The target is a PepSY domain-containing protein from Paenibacillus.

Target sequence: MKQPAEEQRQAEADKAMAVGTQYFKEKYGLEVDWTRHEFQPEYVSDYLALYGNVHGKPDQEVYAQVDYKTFEVISTVRPEE

Starting nanobody, numbered sequentially along its chain: EVQLVESGGGLVQPGGSLTLSCAASGFTVSSYSMAWYRQAPGKKRELVAGITRSGIRMYADSVKGRFTISRDNAKNSVYLQMNSLRAEDTAVYYCAASKTDSLREEFIDYWGQGTLVTVSS

All the structures and binding effects here are computed, and none is a laboratory measurement.

The first mutant carries p.Ser102Asp in the binder's CDR3 loop, where serine hydrogen-bonds to target Glu61. Is it predicted to be a stronger or a weaker binder than the starting design?

Prediction: A much weaker one, with no reliable bound structure. Aspartate puts a negative charge beside a glutamate, so repulsion is the likely cause. The starting design remains the incumbent, the best so far and the base for further substitutions.

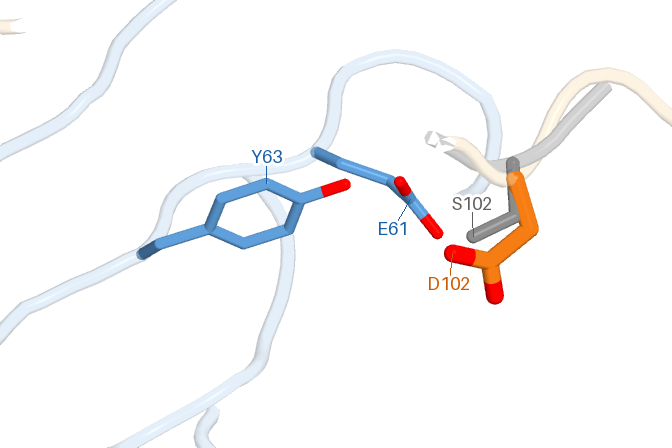
The p.Ser102Asp mutant is overlaid on the earlier pose, with the old side chain gray, the new one orange, and target Glu61 and Tyr63 blue. Only one of the repeated predictions is pictured each time, with dashes for its possible hydrogen bonds; the text counts only contacts that most of the models share.

Next, p.Met58Thr in CDR2 is paired with p.Glu105Pro in CDR3. The methionine rests against target Glu61, Tyr63 and Val77, while the glutamate has no lasting partner. How does the pair alter modelled recognition of the target?

Prediction: Recognition improves, and this mutant becomes the incumbent. Binder Thr58 meets target Arg78 and Pro79, and binder Pro105 lies against target Tyr51. Binder Leu47 also gains contact with target Val77, and binder Leu103 a backbone hydrogen bond to target Glu61. Proline may steady the loop, but neither substitution can be credited alone.

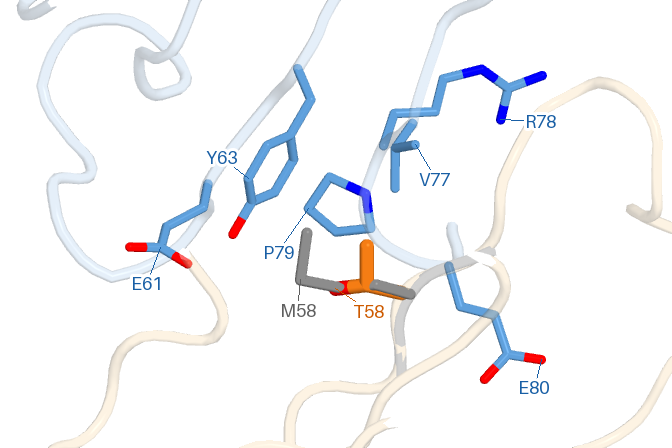
Here p.Met58Thr appears among target Glu61, Tyr63, Val77, Arg78 and Pro79.

In CDR3, p.Leu103Phe comes with p.Arg104His. The leucine's backbone bonds to target Glu61. The arginine forms a salt bridge with that glutamate, lies against target Tyr51 and Tyr63, and hydrogen-bonds to target Thr35 and, through its backbone, Tyr63. Does predicted binding go down?

Prediction: Yes, sharply, and no convincing complex emerges. Histidine may be too short to span the arginine's partners, though either substitution could be responsible.

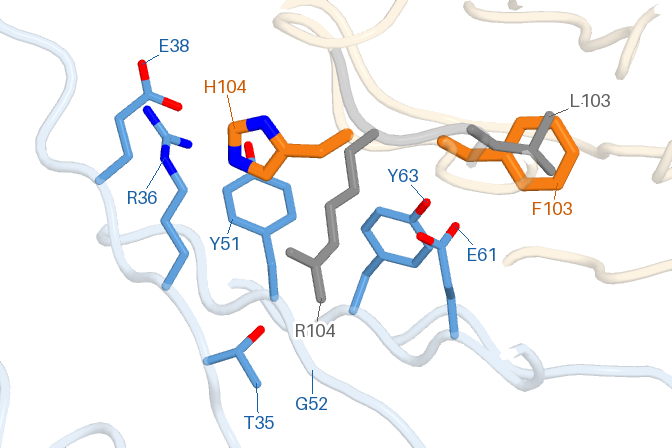
Both p.Leu103Phe and p.Arg104His are overlaid on the earlier pose, near target Thr35, Tyr51, Glu61 and Tyr63.

On its own, p.Arg104Leu replaces that same arginine, between target Thr35, Tyr51, Glu61 and Tyr63, with a hydrophobic residue. Is the expected effect on affinity enhancing, neutral or detrimental?

Prediction: Strongly detrimental. The binder cannot be placed with confidence, which suggests that leucine lacks the reach or the polar tip this site needs.

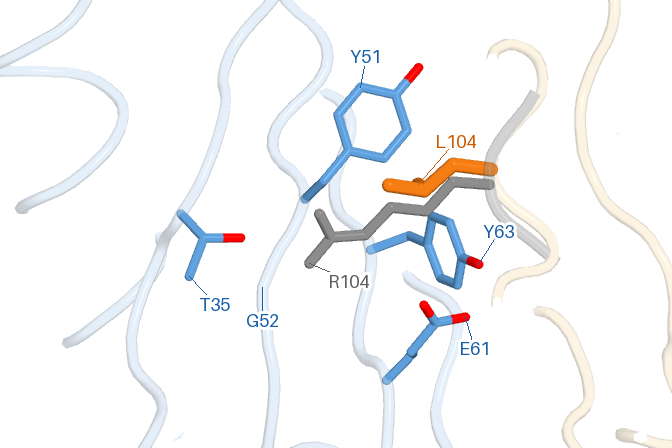
An overlay on the earlier pose shows p.Arg104Leu with target Thr35, Tyr51, Glu61 and Tyr63.

Another mutant combines the reversion p.Thr58Met with p.Asp101Phe in CDR3. The threonine touches target Arg78 and Pro79, and the aspartate only grazes target Asp59. Would this leave computed binding unaffected?

Prediction: Yes, essentially, so the incumbent stays. Methionine returns to target Tyr63 and Val77, and phenylalanine meets target Pro58, Asp59 and Glu61, but binder Ile56 loses touch with target Asp59 and Pro79. The gains and losses may cancel.

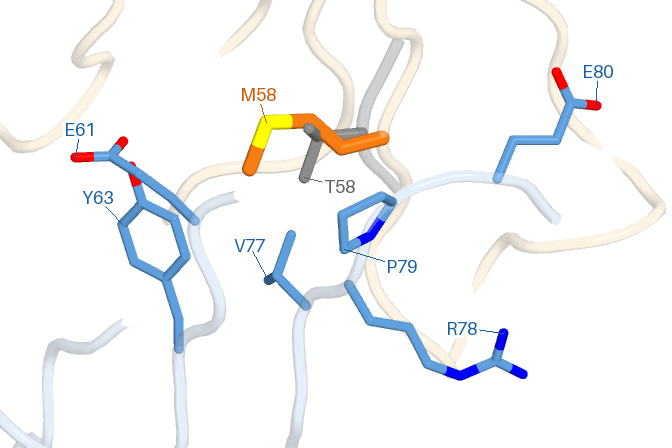
Target Tyr63, Val77, Arg78 and Pro79 surround p.Thr58Met.

With p.Leu103Ile, the CDR3 residue whose backbone bonds to target Glu61 becomes its isomer. Should we expect a stronger binder than the incumbent, or a weaker one?

Prediction: A far weaker one. The backbone bond survives, but binder Leu47 and Arg104 both lose their hold on target Tyr63. Isoleucine branches closer to the backbone, which may disturb the loop's shape.

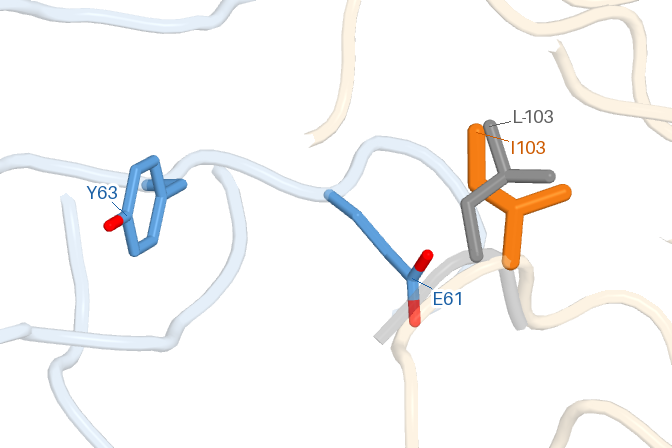
The p.Leu103Ile substitution is shown with target Glu61 and Tyr63.

Further along CDR3, p.Glu106Ser replaces a glutamate that forms a salt bridge with target Arg36. What happens to modelled recognition?

Prediction: It worsens greatly, leaving no dependable binding mode. Serine is probably too small to offer anything in place of the lost interaction.

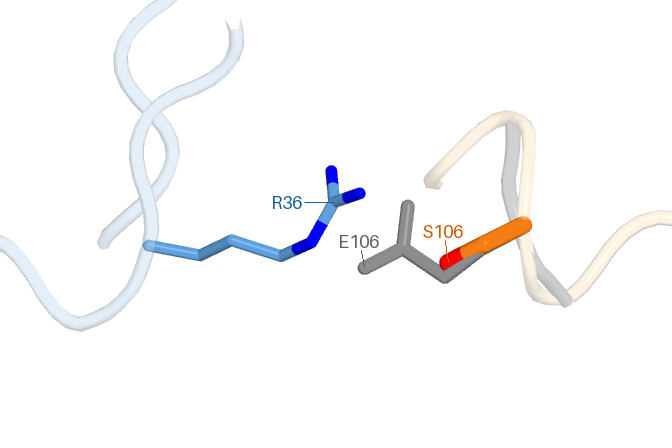
On the earlier pose, p.Glu106Ser is overlaid beside target Arg36.

Back in CDR2, p.Thr58Tyr puts an aromatic ring where threonine touches target Arg78 and Pro79. Does predicted binding fall?

Prediction: No, it rises, and this mutant takes over as incumbent. Tyrosine keeps those contacts, extends across target Glu61, Tyr63 and Val77, and hydrogen-bonds to the backbone of target Asp59 and Glu61. Its ring seems to fill the site while its hydroxyl anchors the far end.

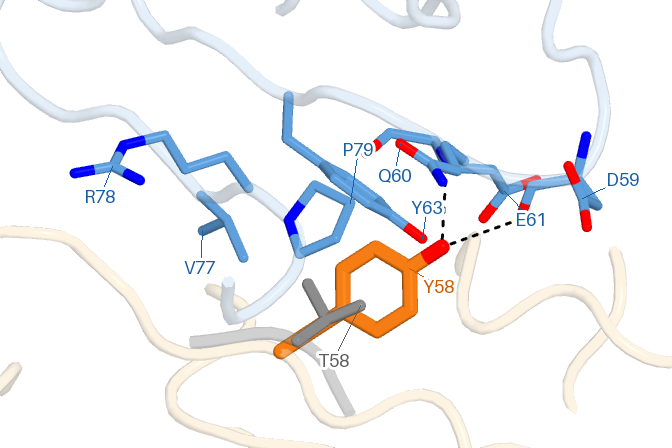
Here p.Thr58Tyr is drawn with target Asp59, Glu61, Tyr63, Val77, Arg78 and Pro79.

In p.Glu106Trp, tryptophan replaces the CDR3 glutamate that leans on target Arg36 and pairs with its charge. Is this enhancing, neutral or detrimental for computed affinity?

Prediction: Enhancing, and the tryptophan joins the incumbent. It lies against target Arg36 and Tyr51, while binder Arg104 trades its hydrogen bond with target Thr35 for bonds to target Asn53 and the Gly52 backbone. Broad aromatic rings suit both arginine and tyrosine neighbors, which plausibly outweighs the lost salt bridge.

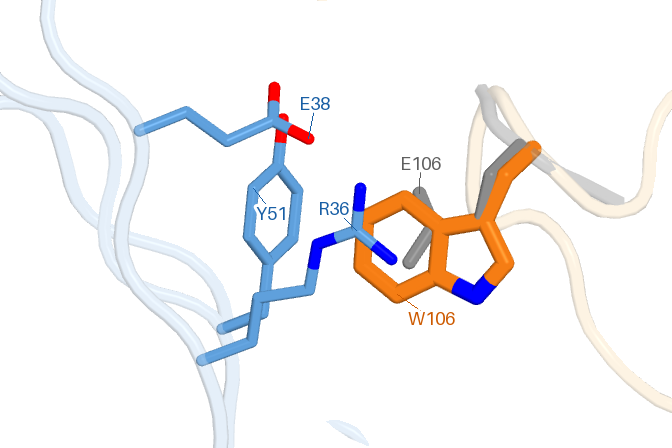
Target Arg36, Glu38 and Tyr51 are shown around p.Glu106Trp.

The CDR2 substitution p.Arg57Pro changes an arginine that holds target Glu80 through a salt bridge and a hydrogen bond between their backbones. Is it true that predicted binding would be unaffected?

Prediction: No, it would drop steeply, with no trustworthy pose. Proline has neither a positive charge nor a backbone NH, and it restricts the chain, so it could upset both interactions.

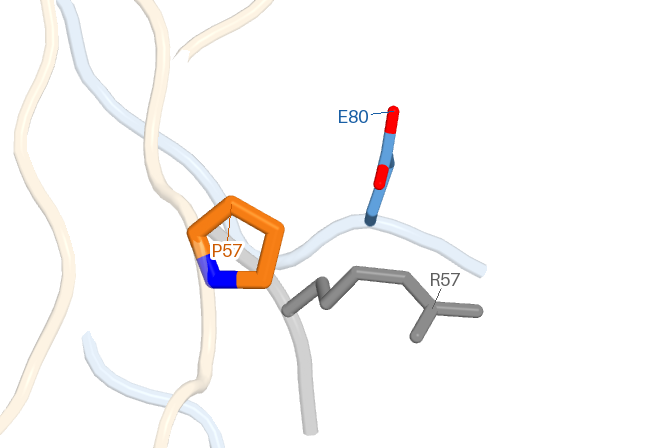
The p.Arg57Pro substitution appears beside target Glu80.

Now p.Arg104Leu is made in the updated incumbent. Here the arginine contacts target Tyr51, Glu61 and Tyr63, with a salt bridge to that glutamate and hydrogen bonds to target Gly52, Asn53 and Tyr63. Is the modelled binder stronger or weaker?

Prediction: Much weaker. Leucine still touches target Tyr51, Glu61 and Tyr63 but makes none of the polar links, so hydrophobic contact alone appears insufficient.

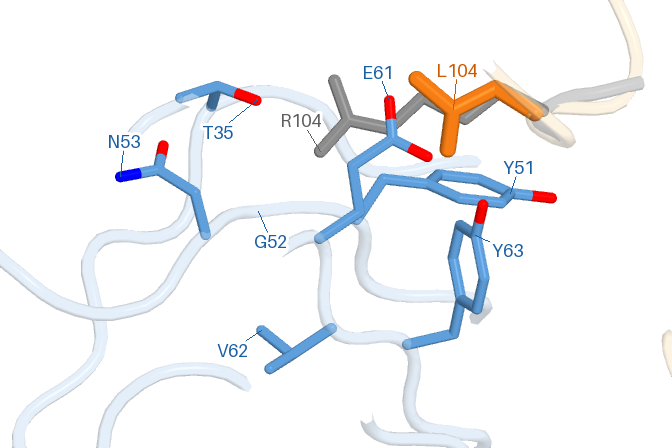
This view shows p.Arg104Leu among target Tyr51, Gly52, Asn53, Glu61 and Tyr63.

With p.Arg57Asp, the CDR2 residue paired with target Glu80 reverses its charge. How does that alter computed recognition?

Prediction: Recognition worsens markedly, and the binder's placement becomes uncertain. The two acidic side chains probably repel each other.

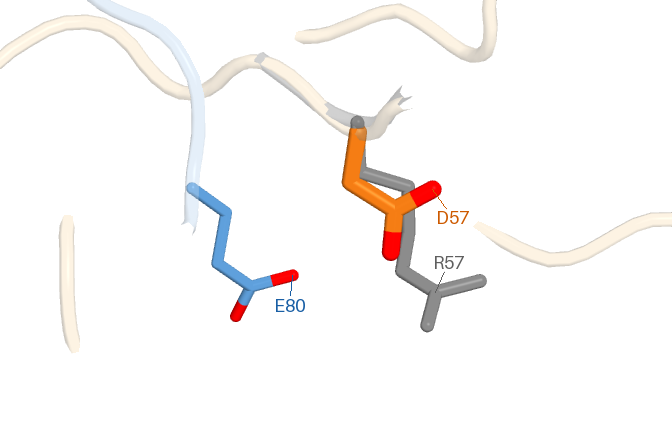
An overlay on the earlier pose places p.Arg57Asp by target Glu80.

The next mutant joins p.Arg57His to p.Leu103Tyr, changing the arginine that holds target Glu80 and the leucine whose backbone bonds to target Glu61. Is binding expected to go down?

Prediction: Yes, a long way, without a credible complex. Mostly uncharged histidine may lose the salt bridge and tyrosine may crowd CDR3, but their effects cannot be separated.

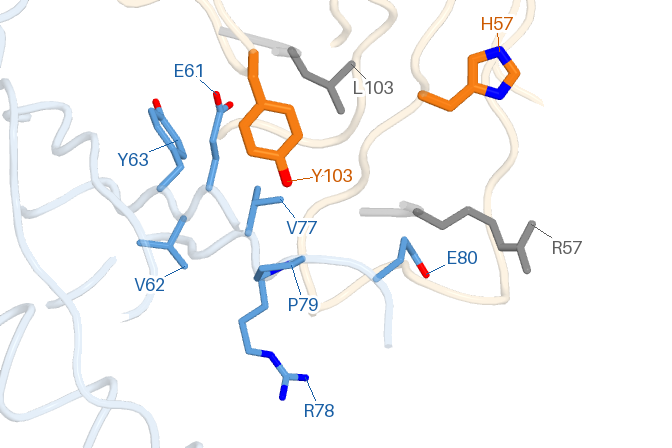
Both p.Arg57His and p.Leu103Tyr are shown, with target Glu61, Tyr63, Arg78 and Glu80.

Made alone, p.Leu103His puts a polar ring on the CDR3 residue that bonds to target Glu61 through its backbone. Does the predicted effect on affinity count as enhancing, neutral or detrimental?

Prediction: Severely detrimental. Histidine finds no stable partner, and the binder shifts. Its framework Lys44 leaves target Gln40 and meets target Asp46 and Ile74, while its Arg57 loses the backbone bond to target Glu80. Leucine may support the loop's shape, though its direct contacts do not explain why its side chain matters.

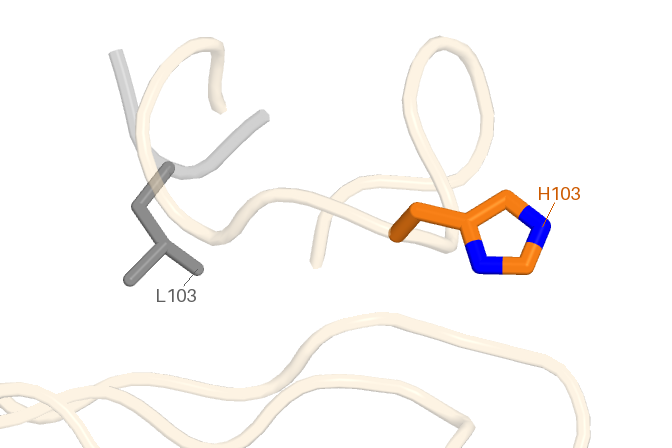
The p.Leu103His site is shown with the old binder overlaid on the new pose and no target residue near enough to draw.

In CDR2, p.Tyr58Phe removes the hydroxyl from the tyrosine that bonds to the backbone of target Asp59 and Glu61. Would modelled binding stay the same?

Prediction: No, it would fall substantially. The ring keeps its neighbors, but those hydrogen bonds vanish, as do the bonds from binder Leu103 to target Glu61 and binder Arg104 to target Asn53. The hydroxyl thus seems to help organize CDR3's contacts too.

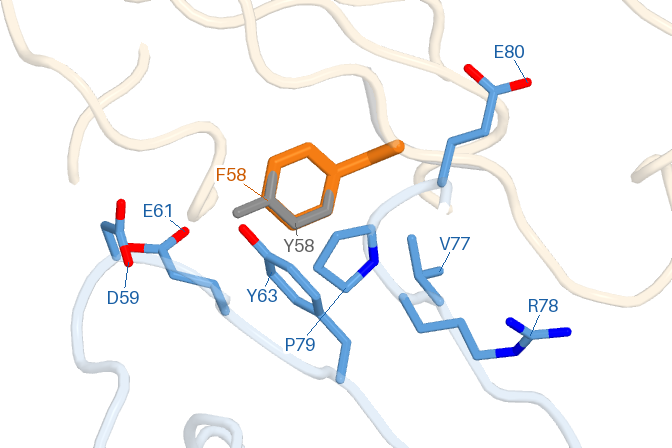
Target Asp59, Glu61, Tyr63, Val77 and Pro79 frame p.Tyr58Phe.

With p.Trp106Ile, a branched aliphatic side chain replaces the CDR3 ring lying against target Arg36 and Tyr51. Is the result predicted to bind more strongly or more weakly?

Prediction: Far more weakly. Isoleucine touches target Arg36 but misses Tyr51. Binder Arg104 loses its bond to target Asn53, and binder Asp61 loses a salt bridge to target Lys27 while gaining a hydrogen bond to target Thr76. The site apparently rewards tryptophan's breadth more than simple hydrophobicity.

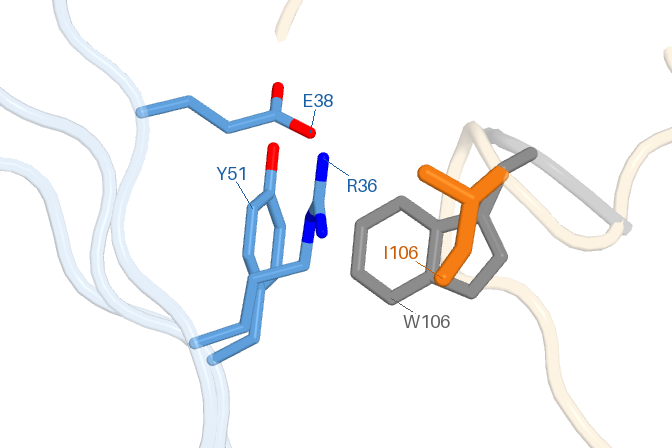
Here p.Trp106Ile appears with target Arg36, Glu38 and Tyr51.

The p.Tyr58Ile substitution replaces the CDR2 tyrosine that spans from target Asp59 and Glu61 to Arg78 and Pro79. How does modelled recognition respond?

Prediction: It deteriorates badly, and no well-defined complex results. Isoleucine presumably can neither cover the same surface nor replace the hydroxyl's bonds.

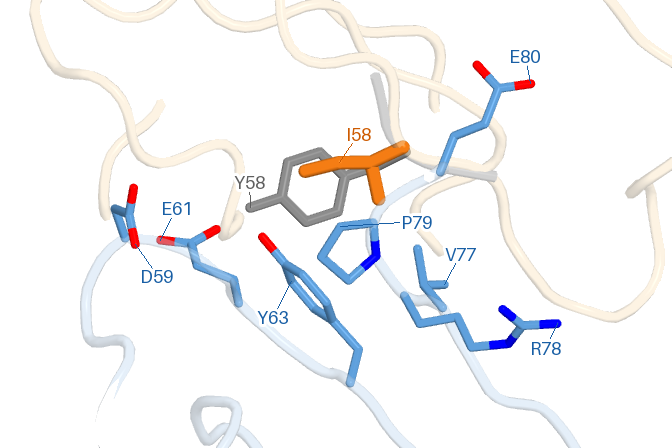
On the earlier pose, p.Tyr58Ile is overlaid among target Asp59, Glu61, Tyr63, Val77 and Pro79.

Together, p.Arg57Ile and p.Tyr58Phe change the CDR2 residues that bond to target Glu80 and to the backbone of target Asp59 and Glu61. Does computed binding decrease?

Prediction: Yes, heavily, with no reliable placement. The phenylalanine is already costly alone, so isoleucine's share is unknown, although losing the salt bridge may contribute.

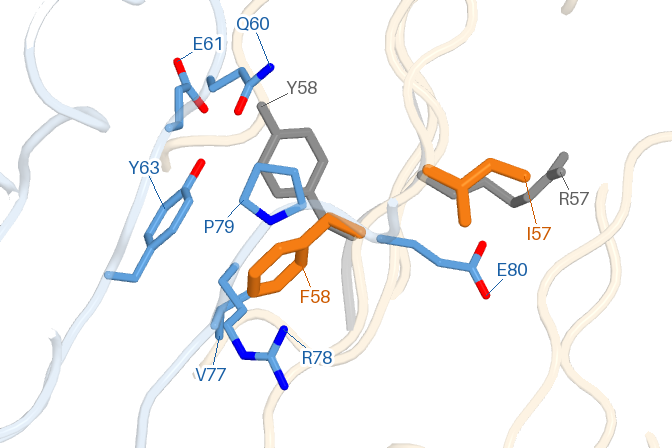
Both p.Arg57Ile and p.Tyr58Phe are overlaid on the earlier pose, near target Glu61, Tyr63, Pro79 and Glu80.

Another pairing is p.Tyr59Phe in CDR2 with p.Arg104Tyr in CDR3. Binder Tyr59 touches target Glu80 and bonds backbone to backbone with target Arg78, while binder Arg104 engages target Tyr51, Gly52, Asn53, Glu61 and Tyr63. Would predicted binding be unaffected?

Prediction: Yes, more or less, and the incumbent is retained. Binder Phe59 preserves its predecessor's contacts. Binder Tyr104 keeps the packing and the hydrogen bonds to target Gly52 and Tyr63, without the Asn53 bond or Glu61 salt bridge. Binder Arg57 also loses its salt bridge to target Glu80. Although the substitutions come together, this suggests that reach and a hydrogen-bonding tip matter more than charge at position 104.

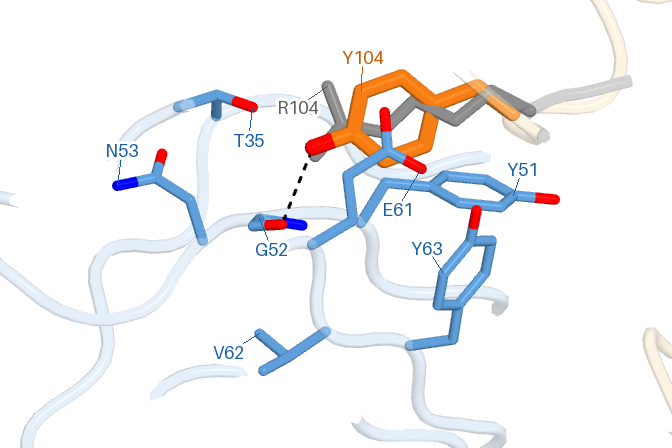
The p.Arg104Tyr substitution is drawn with target Tyr51, Gly52, Asn53, Glu61 and Tyr63.

The best design overall carries p.Met58Tyr, p.Glu105Pro and p.Glu106Trp. It has a confidently modelled interface and is predicted to bind far better than the starting nanobody.

Final sequence: EVQLVESGGGLVQPGGSLTLSCAASGFTVSSYSMAWYRQAPGKKRELVAGITRSGIRYYADSVKGRFTISRDNAKNSVYLQMNSLRAEDTAVYYCAASKTDSLRPWFIDYWGQGTLVTVSS

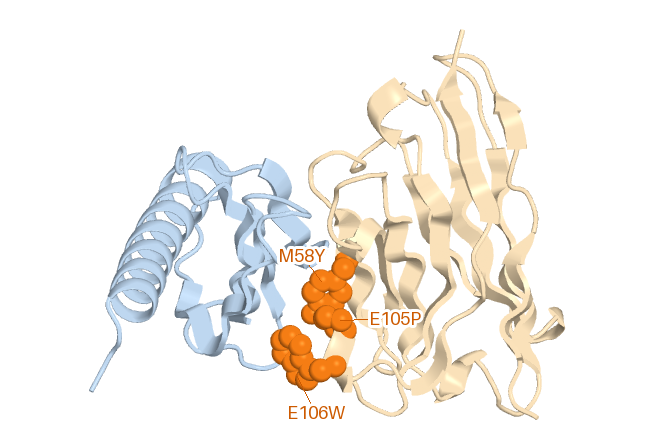
The whole final complex has the target in pale blue, the binder in pale orange, and side chains that differ from the start as orange spheres.

Against this target, the predictions favor a CDR2 that pairs its backbone with target Arg78 and Glu80. Binder position 58 does best with tyrosine, whose ring covers the surface around target Tyr63 and Val77 and whose hydroxyl reaches the target backbone. Arginine is preferred at binder position 57, while 59 appears to accept tyrosine or phenylalanine. The binder's framework adds contacts that no mutant probes, including Lys44 with target Glu38 and Asp61 with target Lys27 and Arg78.

In CDR3, they favor serine at 102, leucine at 103, a long side chain with a hydrogen-bonding tip at 104, and tryptophan at 106 against target Arg36 and Tyr51. Proline at 105 fits against that same tyrosine, though its separate contribution is untested. The binder changes they discourage are aspartate facing target Glu61 or Glu80, proline at 57, loss of the tyrosine hydroxyl at 58, smaller side chains at 104 or 106, and even a conservative replacement of Leu103.